# Fitting a minibinder to a YbaB/EbfC family protein

The binder covers a largely helical surface of a YbaB/EbfC DNA-binding family protein from Branchiibius sp. NY16-3462-2. Aromatic, acidic and polar side chains share this surface, with loops alongside.

Target sequence: MPHRHRPYEVPTADTPRRRRPYDPPQTQTRVAGGDQGLLQFAADTRLPESSRERIGALHDRLAEAVKYVKERNLDSGLHGFNLEQIRDDFAPNAIKTYLALPPSTARTTVIVDGKTGEVLLNEQLDLLIKGVDQQLVSAAMASGDEMRASERFLREKFGARPGDLELD

The starting binder, 86 residues long: SLAEFIERLAARIREVFPDLEIVALSITRLVDPSPPTLRVRLLAQNRGGKQSKSALTVSATVVPGDDAEAIDATARALREQYREQQ

All structures and changes in binding described here are computed, and none has been checked by measurement. Each step alters the best design so far, called the parent. Substituted residues always belong to the binder, and the partners they touch belong to the target.

## Step 1

Q: In the binder's second helix, Ala70 rests against Tyr22, Gln81 rests against Gln28, and Gln85 has no steady partner. What do A70R, Q81L and Q85F do?

A: Predicted binding is about unchanged, so the parent stays. The binder shifts and none of the new side chains holds a contact, suggesting that the old contacts are dispensable.

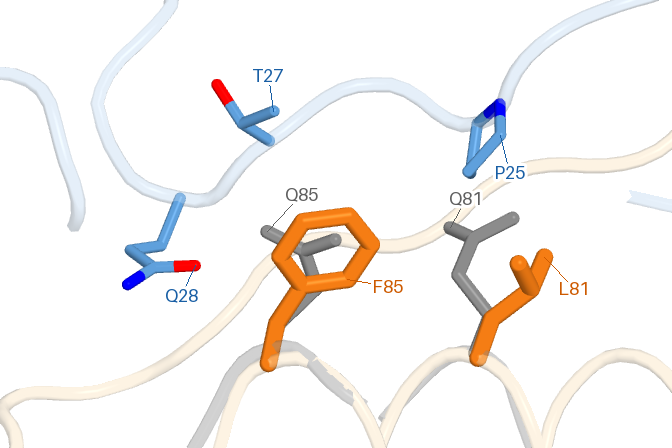
Q81L and Q85F near target Pro25, Thr27 and Gln28, with old side chains gray, new ones orange and target residues blue. These views use one predicted model apiece and draw its polar contacts as dashes; the discussion ignores those that don't recur across predictions.

## Step 2

Q: Asp67, in the same helix, grazes Tyr22. How does D67S fare?

A: The prediction hardly moves, and the substitution is dropped. Ser67 has no partner and binder Ala70 leaves Tyr22, again at little apparent cost.

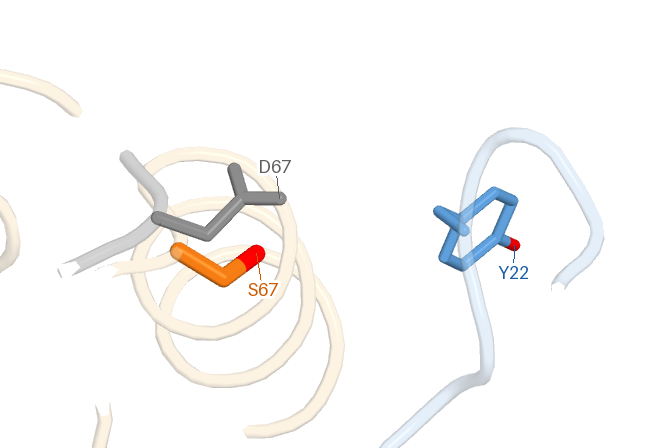
D67S beside target Tyr22.

## Step 3

Q: Ala24, on the first strand, sits against Phe81. Arg41, on the second, lies against Phe81 and Asp89 and forms salt bridges with Glu84, Asp88 and Asp89. Thr74, in the second helix, has no steady partner. What follows from A24S, R41L and T74V?

A: A large predicted loss follows, with no reliable placement of the binder. Leucine cannot pair with carboxylates, which makes R41L a suspect, though the substitutions are not separated.

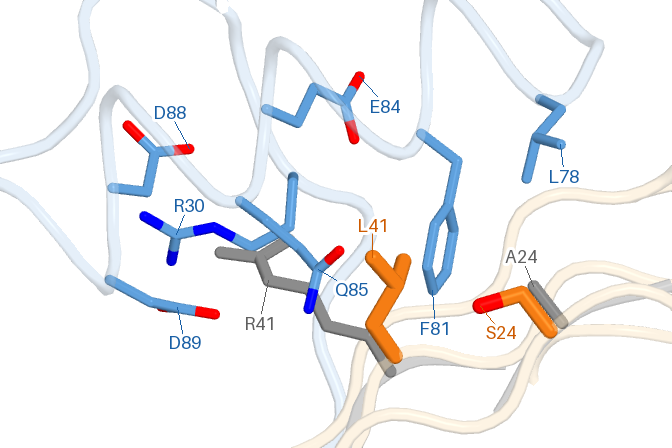
R41L and A24S amid target Phe81, Glu84, Asp88 and Asp89.

## Step 4

Q: Leu56, on the third strand, brushes Ser76, and the loop residue Ala60 brushes Pro25 and Thr27. What if L56M and A60V accompany R41V at the salt-bridging position?

A: The predicted loss is large, and the complex becomes uncertain. The missing arginine is a plausible cause, although its companions may contribute.

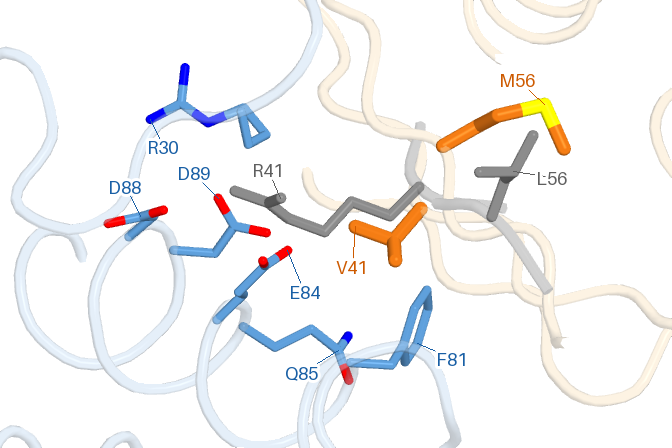
R41V and L56M with target Phe81, Glu84, Asp88 and Asp89.

## Step 5

Q: Leu43, on the second strand, nestles against Gly77, Leu78 and Phe81. What is the effect of L43I?

A: This substitution alone brings a large predicted loss and no trustworthy pose. Isoleucine is just as nonpolar, so its shape may fit poorly here, but no contacts are available to show how.

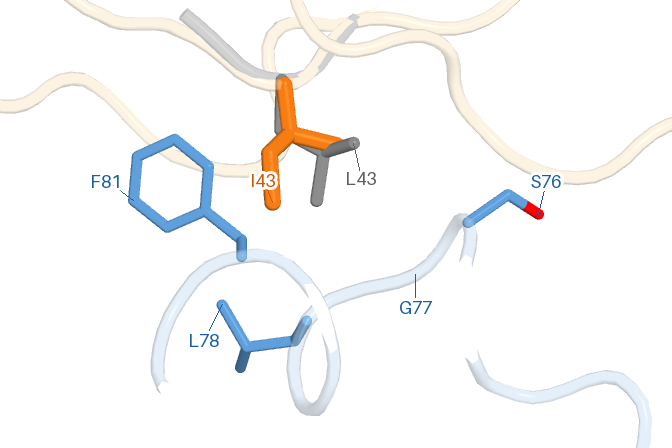
L43I beside target Gly77, Leu78 and Phe81.

## Step 6

Q: Thr57, on the third strand, leans on Phe81, while Glu69, in the second helix, skims Pro21 and Tyr22. How do T57I and E69K fare with R41M, which faces the acidic patch?

A: They give a large predicted loss, without a dependable pose. Methionine is long and flexible like arginine but uncharged, so the absent salt bridges could be responsible, as could the other changes.

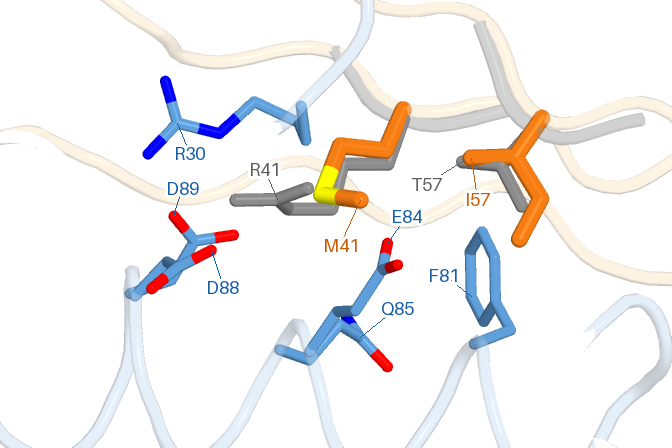
R41M and T57I with target Phe81, Glu84, Asp88 and Asp89.

## Step 7

Q: What does R41S do alone, in place of the arginine spanning Phe81 and the acidic residues?

A: It causes a large predicted loss and leaves the docking unresolved. Replacing Arg41 is therefore enough, probably because serine supplies neither its charge nor its reach.

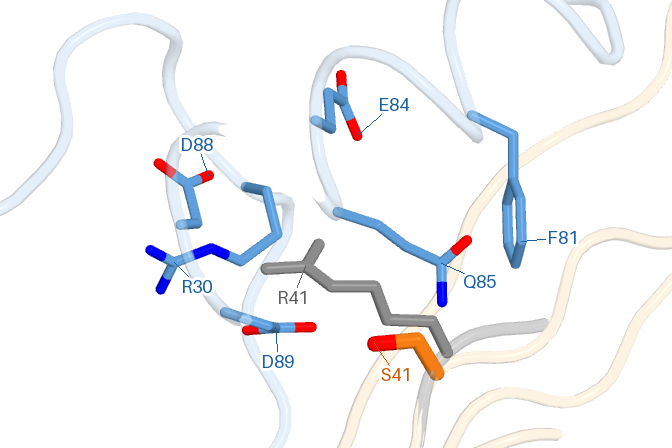
R41S facing target Phe81, Glu84, Asp88 and Asp89.

## Step 8

Q: Thr28, on the first strand, lightly touches Gln85, Asp89, Phe90 and Asn93. In the following loop, Asp32 forms a salt bridge with Lys96 and Ser34 has no steady partner. What comes of T28V, D32G and S34T?

A: The result is a predicted gain, and this design becomes the parent. Val28 still grazes Asp89, Phe90 and Asn93, while Gly32 and Thr34 hold no contacts. In the shifted pose, binder Arg41 also lies against Glu84, and binder Thr57 leaves Phe81. Valine may suit the neighborhood of Phe90, or glycine may relax the loop, but no single substitution can take the credit.

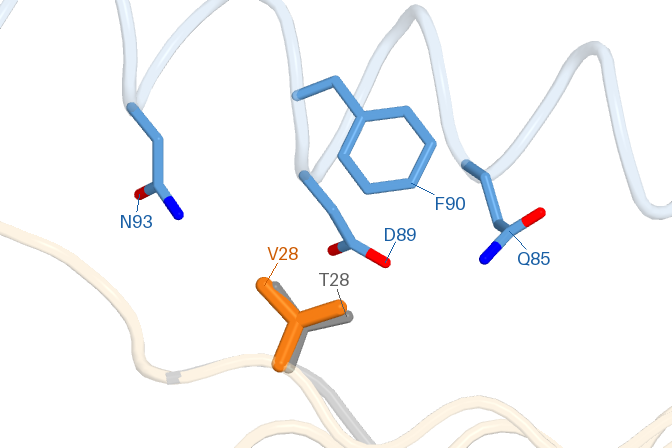
T28V near target Gln85, Asp89, Phe90 and Asn93.

## Step 9

Q: In the second helix, Glu69 now lacks a partner, Ala70 brushes Pro25, and Ala73 rests on it. What do E69D, A70T and A73S change?

A: There is no clear predicted change, so the parent is kept. None of the new residues holds a contact. Binder Thr61 loses a backbone hydrogen bond to Gln26 while binder Thr57 returns to Phe81, perhaps an even trade.

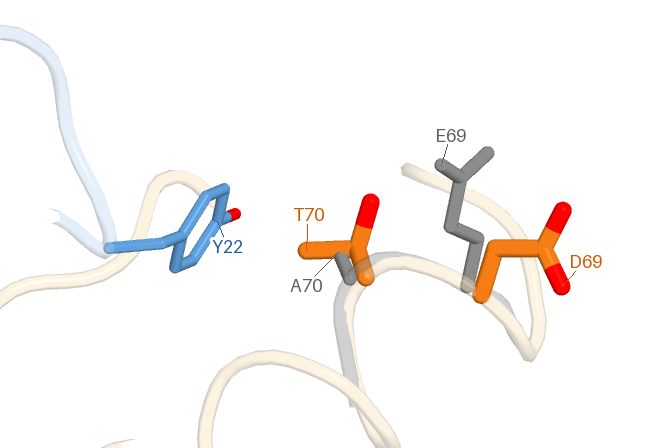
E69D and A70T with target Tyr22.

## Step 10

Q: Arg41 lies against Phe81 and pairs with Glu84 and Asp89, while helix residues Ala77 and Gln81 skim Thr27, the latter also Gln28. How do R41Y, A77Q and Q81L fare?

A: A large loss is predicted, and no convincing complex forms. Tyrosine could stack on Phe81 but offers no positive charge, which is the likely problem, though it is not isolated here.

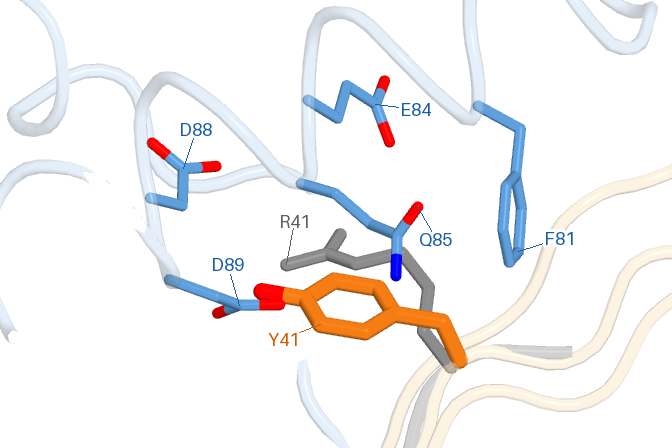
R41Y with target Phe81, Glu84, Asp88 and Asp89.

## Step 11

Q: Ala60, in the loop after the third strand, grazes Gln26, Thr27 and Gln28. What does A60P do?

A: It yields a predicted gain and is carried into the new parent. Pro60 has no steady contact, and binder Thr61 loses its backbone bond to Gln26. However, the pose shifts so that binder Lys53 hydrogen-bonds to the backbone of Asp75 and lies against Ser76 and Phe81. Proline restricts the backbone, so it may help indirectly by favoring this arrangement.

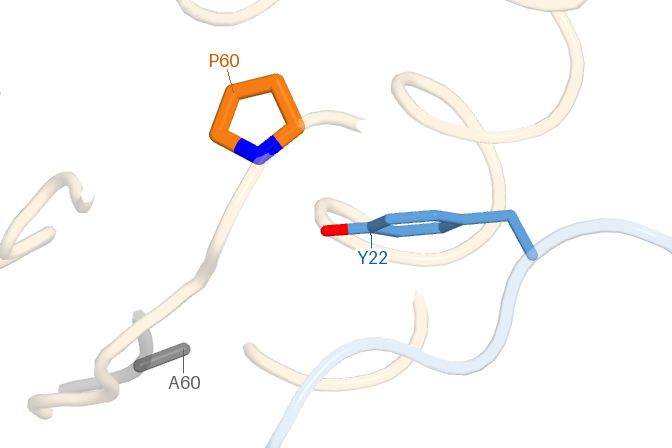
A60P with target Tyr22.

## Step 12

Q: In this parent, Arg41 rests on Phe81 and bridges to Glu84, Asp88 and Asp89. What happens with R41G?

A: The model predicts a large loss and cannot place the binder reliably. Glycine removes both packing and charge, and may also loosen the strand.

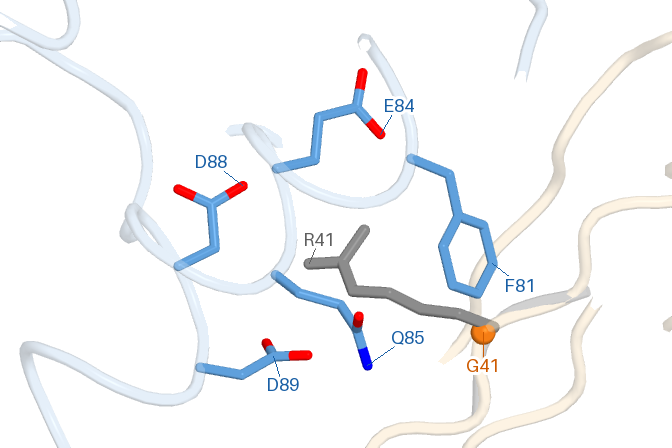
R41G opposite target Phe81, Glu84, Asp88 and Asp89.

## Step 13

Q: How does R41H fare against the same aromatic and acidic partners?

A: It too is a large predicted loss, with the pose undetermined. Histidine is shorter than arginine and mostly uncharged at neutral pH, so it probably cannot serve the acidic cluster.

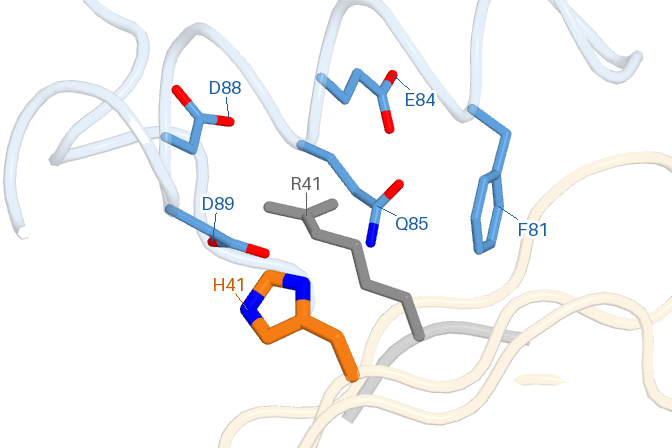
R41H opposite target Phe81, Glu84, Asp88 and Asp89.

## Step 14

Q: Arg14 in the first helix, Ser54 on the third strand and Val63 in a loop all lack steady partners. What do R14E, S54Q and V63D bring?

A: They bring a large predicted loss. Asp63 makes backbone hydrogen bonds with Arg18 and Arg19 and lies against Arg20, while Glu14 and Gln54 remain unengaged. Binder Val28 settles on Phe90, but binder Lys53 loses Asp75, Ser76 and Phe81. The new acid may draw the binder toward the target's arginines at the expense of better contacts, though the cause is not isolated.

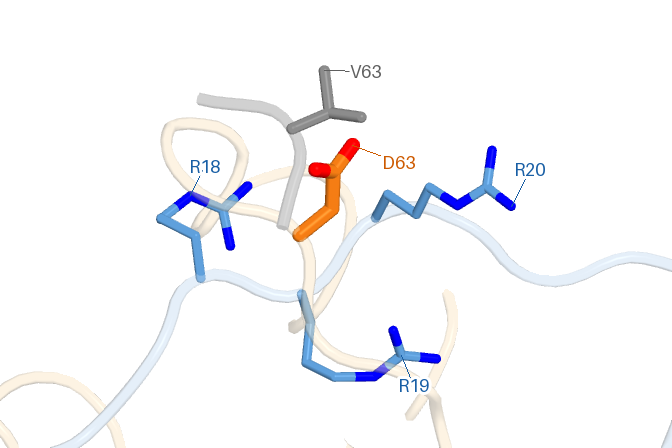
V63D beside target Arg18, Arg19 and Arg20.

## Step 15

Q: The loop residue Arg47 has no steady partner. What is the effect of R47P?

A: Predicted binding stays level, and the parent stands. Pro47 is also clear of the target. Binder Val58 and Thr61 pick up Pro25 and Pro21 respectively, without evident benefit.

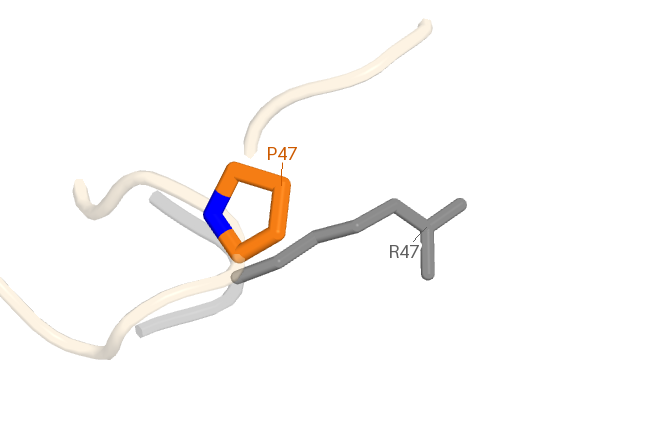
A close-up of R47P, with no target residue near enough to draw.

## Step 16

Q: On the third strand, Gln51 rests on Gly77, while Lys53 bonds to the Asp75 backbone, touches Ser76 and Phe81, and pairs with Glu84. What if Q51Y and K53L join R41M at the acidic cluster?

A: The outcome is a large predicted loss with no credible pose. Both positive charges paired with Glu84 disappear, a likely cause, but the share due to Lys53 is unknown.

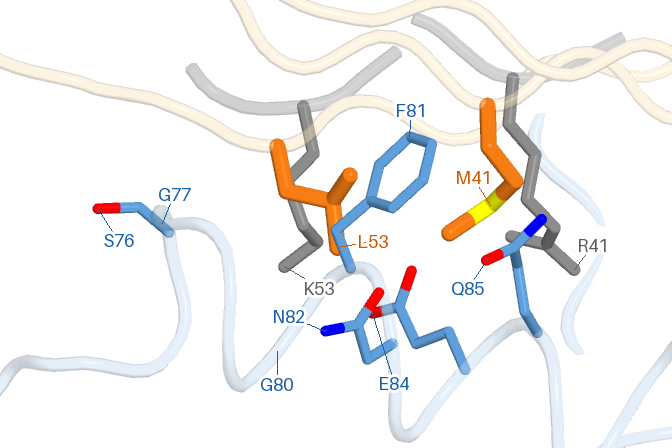
K53L and R41M with target Ser76, Phe81 and Glu84.

## Step 17

Q: Ala55, on the third strand, skims Thr27 and Gln28. In the next loop, Ser59 skims Tyr22 and Pro60 has no partner. How do A55K, S59D and P60A fare?

A: Together they produce a large predicted loss and an uncertain complex. P60A undoes the earlier gain, but alanine was compatible with docking before, so the bulky lysine or the new acid probably contributes.

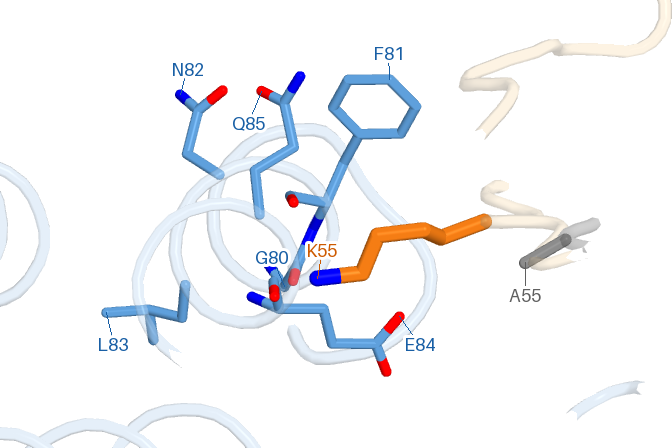
A55K near target Phe81, Glu84 and Gln85.

## Step 18

Q: Leu43 still sits against Gly77, Leu78 and Phe81. What does L43V do?

A: The prediction is essentially unchanged, and the parent is retained. Val43 keeps the same partners. Binder Leu30 reaches Asp89, and binder Gln51 and Lys53 bond to the backbones of Leu78 and Ser76 respectively. Valine branches like isoleucine, so branching alone cannot explain step 5. Its smaller size or the different parent may matter.

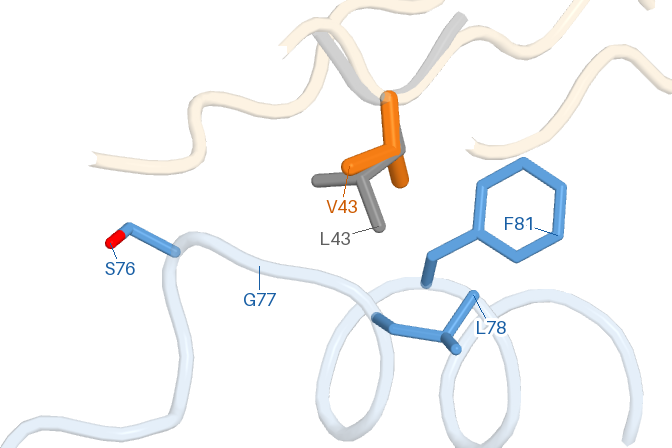
L43V beside target Gly77, Leu78 and Phe81.

## What this target wants

The best design carries T28V, D32G, S34T and A60P, a predicted gain over the start with a confidently modelled interface.

Its sequence: SLAEFIERLAARIREVFPDLEIVALSIVRLVGPTPPTLRVRLLAQNRGGKQSKSALTVSPTVVPGDDAEAIDATARALREQYREQQ

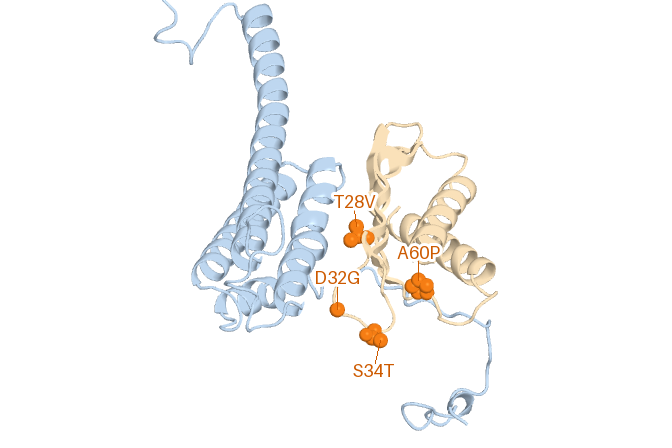
The final complex, with the target pale blue, the binder pale orange and side chains that differ from the start as orange spheres.

Above all, the predictions favor arginine at binder position 41, long enough to lie on target Phe81 and charged to pair with Glu84, Asp88 and Asp89. Every design lacking it shows a large predicted loss. Binder Arg39 and Lys53 add salt bridges to Asp89 and Glu84, though neither is tested alone.

Around target Phe81, the modelled interface uses a small alanine at binder position 24 and a nonpolar side chain at 43, where leucine or valine serves. Binder Ser26 hydrogen-bonds to target Gln85, and binder Arg29 and Val31 make backbone hydrogen bonds with target Asn93. Proline is favored at binder position 60, apparently for loop shape, while the salt bridge to target Lys96 and several contacts from the second helix seem expendable.

The predictions argue against replacing Arg41, against isoleucine at 43 (tested only in the starting design), and, more tentatively, against trading the contacts of Lys53 for new ones with the target's arginine-rich stretch.